User: The target is 6,7-dimethyl-8-ribityllumazine synthase, and the binder is a nanobody. Which surface does it cover?

Target: MKEIKGNLNAKGVKLVLVVSRFNEFITKQLLEGAVDAYERLGGSKDDLTVVWVPGALEIPLVAKKYAAKEEVDAVVALGCVIRGATYHFEIVANQSASGLMKASLDTGKPIVNGVLTTDTIEQAMERAGTKAGNKGADAVMAAVELAALR

Starting nanobody: EVQLQASGGGLVQAGGSLRLSCAASGRTSSIVIYAWFRQAPGKEREFVTAIQRRNGSTSYTDSVKGRFTISRDNAKNTVYLEMNSLKPEDTAVYYCATQLDIGYGSGRGGDSGLYWGQGTQVTVSS

Here is the predicted structure of the unmutated complex.
Amino acid sequence: MKEIKGNLNAKGVKLVLVVSRFNEFITKQLLEGAVDAYERLGGSKDDLTVVWVPGALEIPLVAKKYAAKEEVDAVVALGCVIRGATYHFEIVANQSASGLMKASLDTGKPIVNGVLTTDTIEQAMERAGTKAGNKGADAVMAAVELAALR
Amino acid sequence: EVQLQASGGGLVQAGGSLRLSCAASGRTSSIVIYAWFRQAPGKEREFVTAIQRRNGSTSYTDSVKGRFTISRDNAKNTVYLEMNSLKPEDTAVYYCATQLDIGYGSGRGGDSGLYWGQGTQVTVSS
Repeated sequence: MKEIKGNLNAKGVKLVLVVSRFNEFITKQLLEGAVDAYERLGGSKDDLTVVWVPGALEIPLVAKKYAAKEEVDAVVALGCVIRGATYHFEIVANQSASGLMKASLDTGKPIVNGVLTTDTIEQAMERAGTKAGNKGADAVMAAVELAALR
Repeated sequence: EVQLQASGGGLVQAGGSLRLSCAASGRTSSIVIYAWFRQAPGKEREFVTAIQRRNGSTSYTDSVKGRFTISRDNAKNTVYLEMNSLKPEDTAVYYCATQLDIGYGSGRGGDSGLYWGQGTQVTVSS
């Protein structure tokens, strides 16, 4: 039996974080958690790129663009979509996630979904915290592990 | 697209109370979230509390839990912040903000993808 595992060592891992401005008071916290996790895993800010986009629907296009670059090892999407009064939330949440999956499969590069899609603000804030966990940090850890599997 | 008018700030002694209100006009049916932020002198603007228009779900920053209460009146498109047991550390300009339910290019409006009102000063003397 052959077993292949990635490690959680970010040294030399070139990571791109694509961050939406929509709900920036939350996505800013996701970004802080992502950067903190990356550095704690041995990553250097010199190997880290942050790209801001308007909203979650704009993330897949930009994520694909950067993932297609030979020098990029992985991409992490950071965003936050909170349910409103209409079906619009479901369109944004579903199409953003679908777009990221397609971009990752098309490029063969890790594109990890760190986009919060929640019914409530409280749920989003809980997942962007320091004590209850941070989805941005979790996404970076997954991206680093996957980058080691190339 | 949305205009926000905040009021109710003022000077109060520590332990006192104030009630802020923020009236929204314009595309108010698209509002998803009402929020209050504050900015103390020399500090970055920070999140205080928010309420969802749809279901009344709330979130509070830890330093105000149990002392501040956010509420909204959807018929009047108005959000309120009841501030009790005020401390000198609560001294700041308080801003109301809204998030709208829009699909693409949500970067219109102010910082953070939010539409911002003008601030109202709250000063808590010791």

Advisor: It covers a patch of loops and helices. With each chain numbered sequentially, without antibody numbering, the target's F25 meets framework residues F37 and F47, its D119–I121 stretch meets CDR2, and its F22, T86 and H88 meet CDR3. Structures and binding outcomes here are all predictions, with no experimental affinity data behind them.

User: Do I102G and G105V in CDR3 weaken or strengthen binding?

Advisor: They strengthen it, by prediction. G102 gives up a backbone hydrogen bond to the target's H88, and V105 only grazes the target's L57 and H88. Nearby, the binder's Y104 trades packing on the target's L57 for F22. These contacts don't clearly explain the gain, but both substitutions enter the parent sequence.

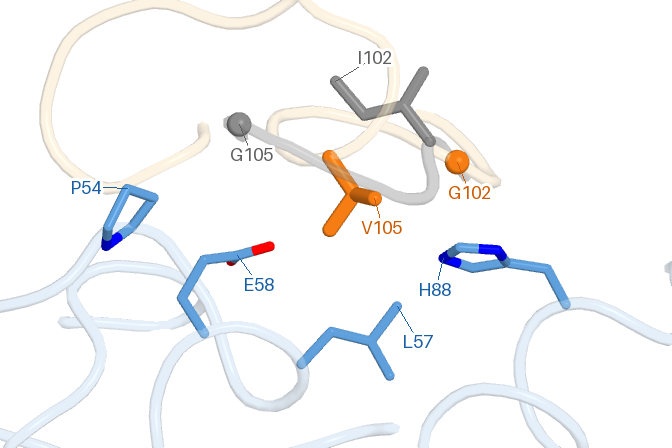
G105V and I102G near the target's P54, L57, E58 and H88, with old side chains gray, new ones orange and target residues blue. The close-ups each come from a single predicted structure, whose polar contacts are dashed; the description keeps to bonds found in a majority of the models.

User: With R108L and S112G in CDR3, would you call the candidate a stronger or weaker binder?

Advisor: Neither; predicted binding is comparable. Position 108 has no lasting target contact as arginine or leucine. S112 only brushes the target, while G112 hydrogen-bonds through its backbone to the target's E24, with no net benefit. The parent sequence stays.

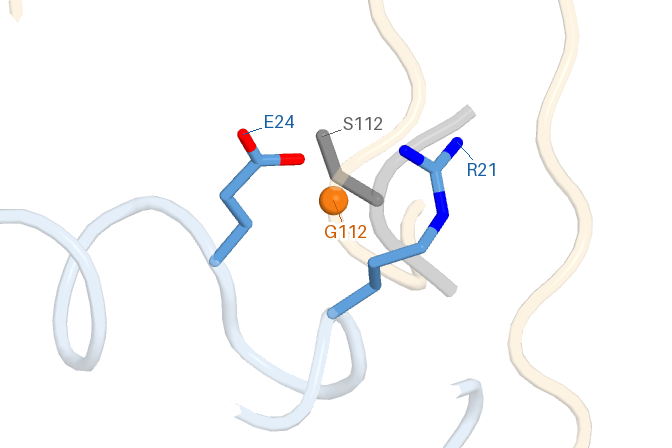
S112G near the target's R21 and E24.

User: Would a candidate with Q52L in CDR2 and V105G lose grip?

Advisor: No, its modelled grip stays about the same. Q52 hydrogen-bonds to the backbone of the target's D119 and I121. Leucine cannot, and packs on the target's A85 and I121, while G105 makes only glancing contacts. The pose shifts, and a new salt bridge from the binder's K65 to the target's E122 may help compensate. Neither substitution is kept.

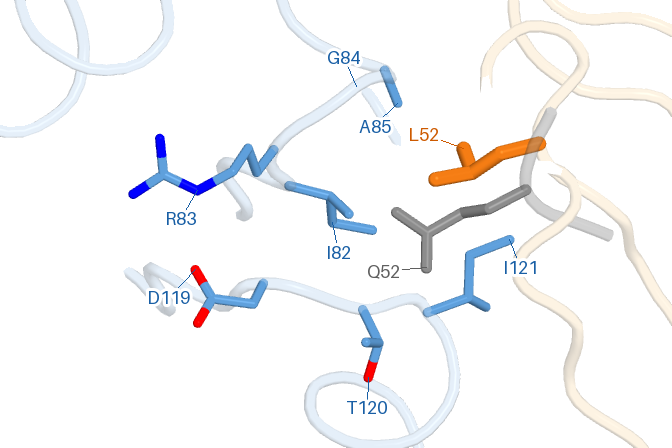
Q52L near the target's A85, D119, T120 and I121.

User: Would D101F and Y104R in CDR3 likely compromise the binder's hold?

Advisor: Yes, severely, in the prediction. D101 hydrogen-bonds to the target's A85 and T86, and Y104 rests on the target's F22 and P54. Phenylalanine cannot supply those bonds, and arginine brings charge to a nonpolar spot. Either could be responsible, and the candidate has no reliable placement to inspect.

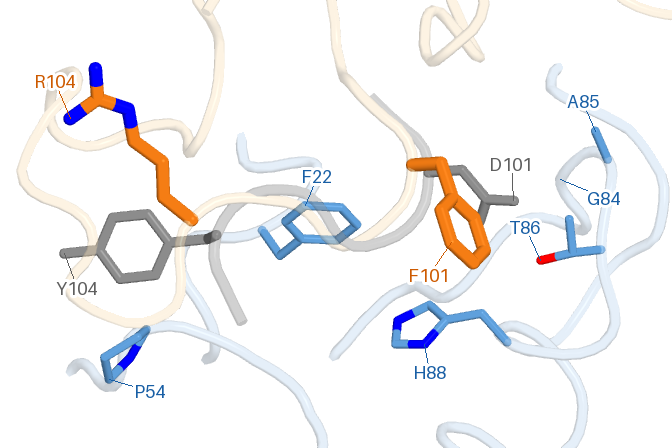
D101F and Y104R near the target's F22, P54, A85 and T86.

User: Are Q52S and S112Q harmful or helpful to the complex?

Advisor: Very harmful, as computed, leaving no trustworthy pose. Serine is probably too short to reproduce either glutamine's bonds to the target's D119 and I121 or leucine's packing. Glutamine at 112 also adds bulk beside the target's R21–N23 loop, so the cause is unresolved.

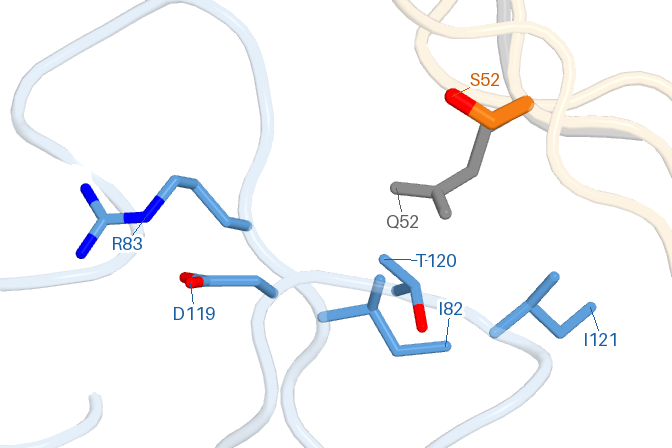
Q52S, laid onto the earlier design's pose, near the target's D119, T120 and I121.

User: What about N55D in CDR2 with G109P and L114F in CDR3: does binding weaken or strengthen?

Advisor: Predicted binding strengthens greatly. L114 has no stable contact, but F114 packs on the target's F25, joining the binder's F37 and F47 around that ring. The binder's V105 also settles onto the target's F22 and P54. D55 merely skims the target, and P109, which makes no steady contact, may stiffen the loop. Aromatic packing is a plausible cause, though it isn't isolated. All three join the parent sequence.

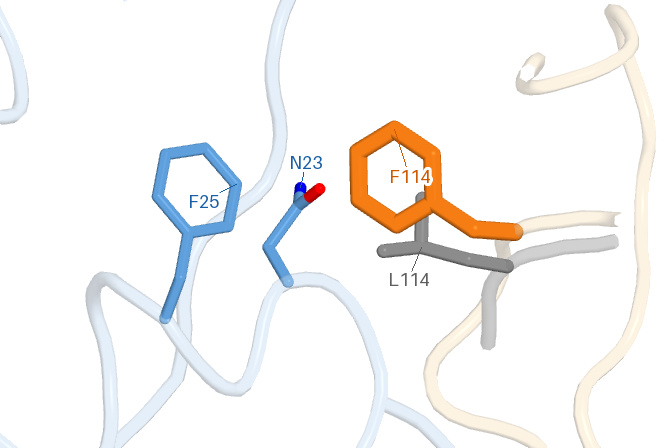
L114F near the target's N23 and F25.

User: Would R54I in CDR2, with Y104D and S112Y, make a stronger or weaker binder?

Advisor: A much weaker one is predicted. R54 lies against the target's R83 and hydrogen-bonds to the backbone of D119, whereas isoleucine only packs on the target's A85. Y104, bonded to the target's E58 in this parent, becomes an aspartate that turns to H88, perhaps avoiding the like charge. Y112 loses a backbone bond to the target's N23, and the binder's V105 loses its packing.

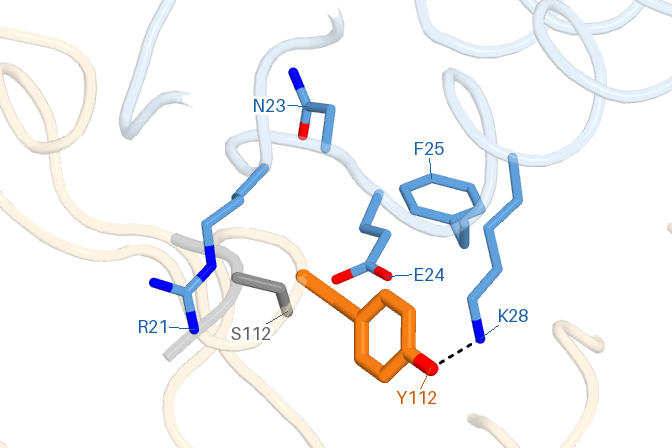
S112Y near the target's N23, E24, F25 and K28.

User: If I33Q in CDR1 and G113A in CDR3 were made, would the binder lose grip?

Advisor: Yes, its predicted grip loosens sharply, and no dependable pose emerges. I33 packs on the target's I121, a hydrophobic partner less suited to glutamine. G113 lies just beside the target's F22, where a methyl group might crowd or restrict the loop. The two effects can't be separated.

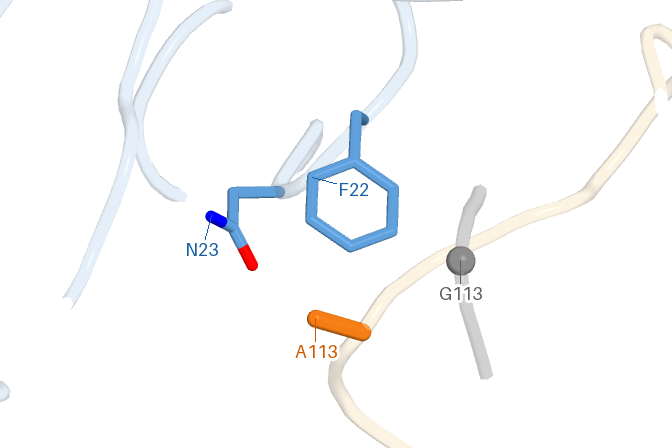
G113A near the target's F22 and N23.

User: Are Y104H and F114L likely to compromise the hold?

Advisor: Yes, the modelled hold is far poorer. H104 exchanges the hydrogen bond to the target's E58 for packing on F22, H88 and V92. L114 no longer holds the target's F25, which fits the idea that a ring suits this position.

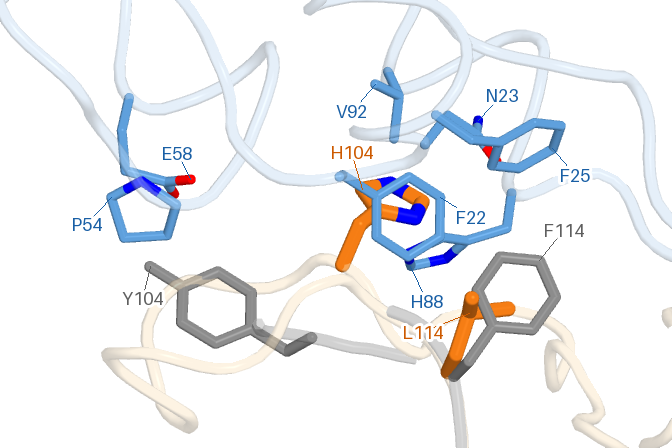
Y104H and F114L near the target's F22, F25, E58, H88 and V92.

User: Do D101E and Y104L harm or help the complex?

Advisor: Neither; they are predicted to be roughly neutral. E101 keeps a carboxylate and still hydrogen-bonds to the target's A85 and T86. L104 has no persistent contact, so the tyrosine's bond to the target's E58 looks dispensable, at least in this pairing. The parent sequence is unchanged.

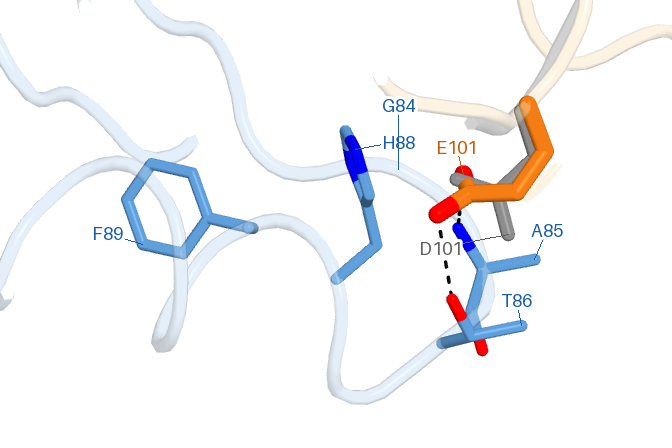
D101E near the target's A85, T86 and H88.

User: Do R54K and S59F in CDR2, plus D101R, weaken or strengthen binding?

Advisor: They weaken it greatly in the model. K54 keeps the positive charge but none of arginine's contacts. F59 spreads over the target's I121, E122 and M125, losing serine's bond to the E122 backbone. R101 leaves the target's T86 for Y87, and the pose moves. The added packing apparently cannot repay the lost hydrogen bonds.

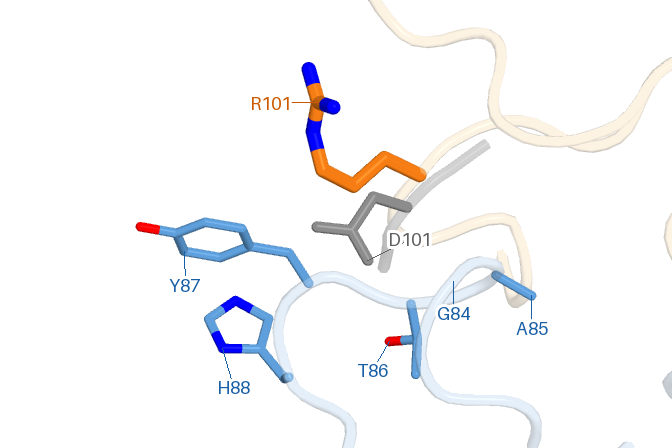
D101R near the target's A85, T86 and Y87.

User: Is a candidate with R54G and S57N in CDR2, plus F114Y, stronger or weaker?

Advisor: Far weaker, by prediction. Glycine gives up the contacts with the target's R83 and D119. N57 gains packing on the target's T120, and Y114 still meets the target's F25. That makes losing the arginine the likeliest cause, although the added hydroxyl at 114 could contribute.

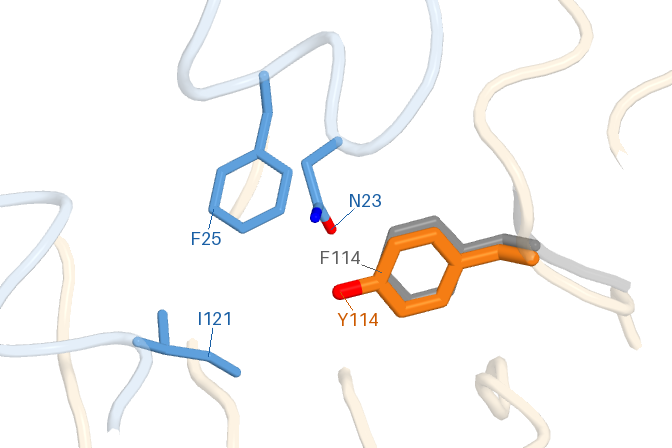
F114Y near the target's N23, F25 and I121.

User: Would the binder lose grip with S57Q, S59A and F114W?

Advisor: Yes, its grip is expected to loosen. Q57 loses serine's faint contact with the target's T120. A59 packs on the target's I121 and E122 but lacks the hydroxyl that bonds to the E122 backbone. W114 stays on the target's F25, while the binder's Q52 loses packing on I121. The missing bond or the larger ring may be the cost.

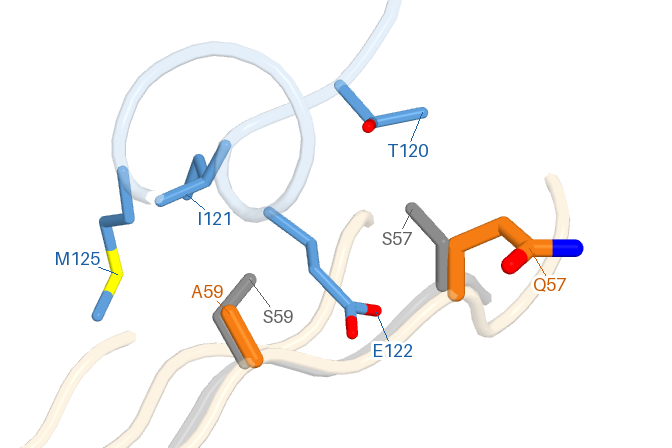
S59A and S57Q near the target's T120, I121 and E122.

User: Would I33L and D101S compromise the hold?

Advisor: Yes, the computed hold suffers badly. L33 still packs on the target's I121, but S101 loses the contacts with the target's A85 and T86, and the binder's Q99 comes off the target's F22. Since glutamate is tolerated at 101, the missing carboxylate is the more likely explanation.

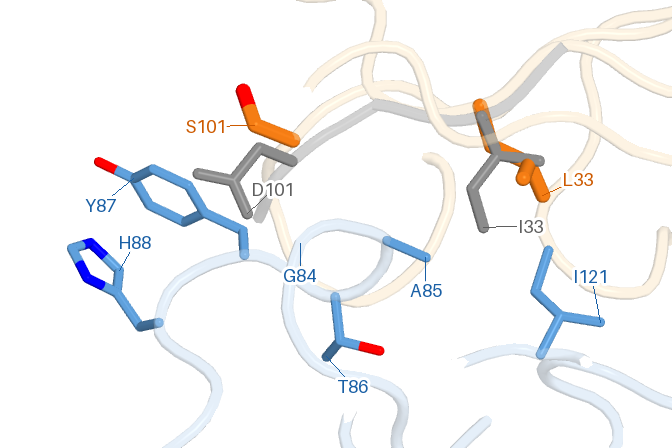
D101S and I33L near the target's A85, T86 and I121.

User: Is Q52Y with R54Q harmful or helpful?

Advisor: It is predicted to be very harmful. Y52 only brushes the target's D119–I121 stretch, where glutamine packs and hydrogen-bonds, and Q54 makes no steady contact. Both links to the target's D119 backbone go at once, which probably unseats this part of CDR2.

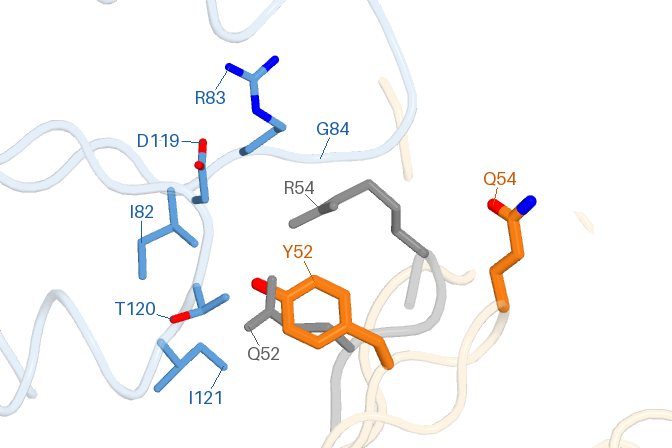
Q52Y and R54Q near the target's R83, D119, T120 and I121.

User: Do Q52H, S59A and D101T weaken or strengthen binding?

Advisor: Predicted binding weakens. H52 keeps the bond to the target's I121 backbone but loses the one to D119. A59 loses the bond to the target's E122, and T101 only grazes the target's A85. The binder's Q99 and V105 also slip off the target's F22, so the cost may be spread across several sites.

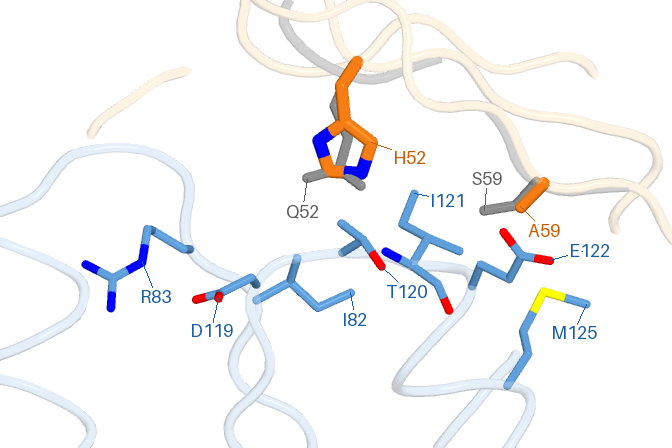
Q52H and S59A near the target's D119, T120, I121 and E122.

User: Which design comes out best overall?

Advisor: The parent sequence carrying N55D, I102G, G105V, G109P and L114F. It has a confidently modelled interface and is predicted to bind far better than the starting nanobody.

Final design: EVQLQASGGGLVQAGGSLRLSCAASGRTSSIVIYAWFRQAPGKEREFVTAIQRRDGSTSYTDSVKGRFTISRDNAKNTVYLEMNSLKPEDTAVYYCATQLDGGYVSGRPGDSGFYWGQGTQVTVSS

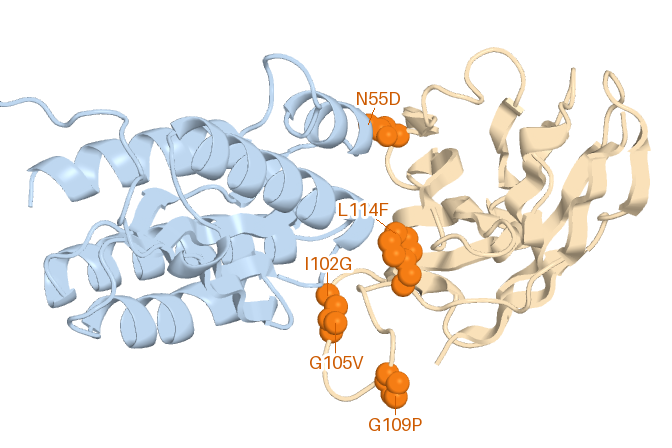
The whole final complex, with the target pale blue, the binder pale orange and side chains that differ from the start as orange spheres.

User: What does this target want from a binder?

Advisor: The predictions favor hydrophobic packing flanked by hydrogen bonds to the target's backbone, though every candidate combines substitutions, so single-position preferences are inferences. The target's F25 suits an aromatic cluster of the binder's F37, F47 and F114, and the target's I121 suits a hydrophobic side chain at 33. The binder's Q99 and V105 cover the target's F22, although a candidate with glycine at 105 holds level.

Among the polar contacts, the predictions favor a carboxylate at 101 for the target's A85–T86 loop, arginine at 54 for R83 and D119, serine at 59 for E122, and glutamine at 52 for D119 and I121. Leucine appears tolerable at 52 in a shifted pose, and at 104 alongside E101.

Candidates are predicted to fare worse when they remove the acid at 101, replace R54 even with lysine, or exchange F114 for leucine or another ring. With less certainty, the predictions also advise against a polar residue at 33, a charge at 104 and added bulk at 112 or 113.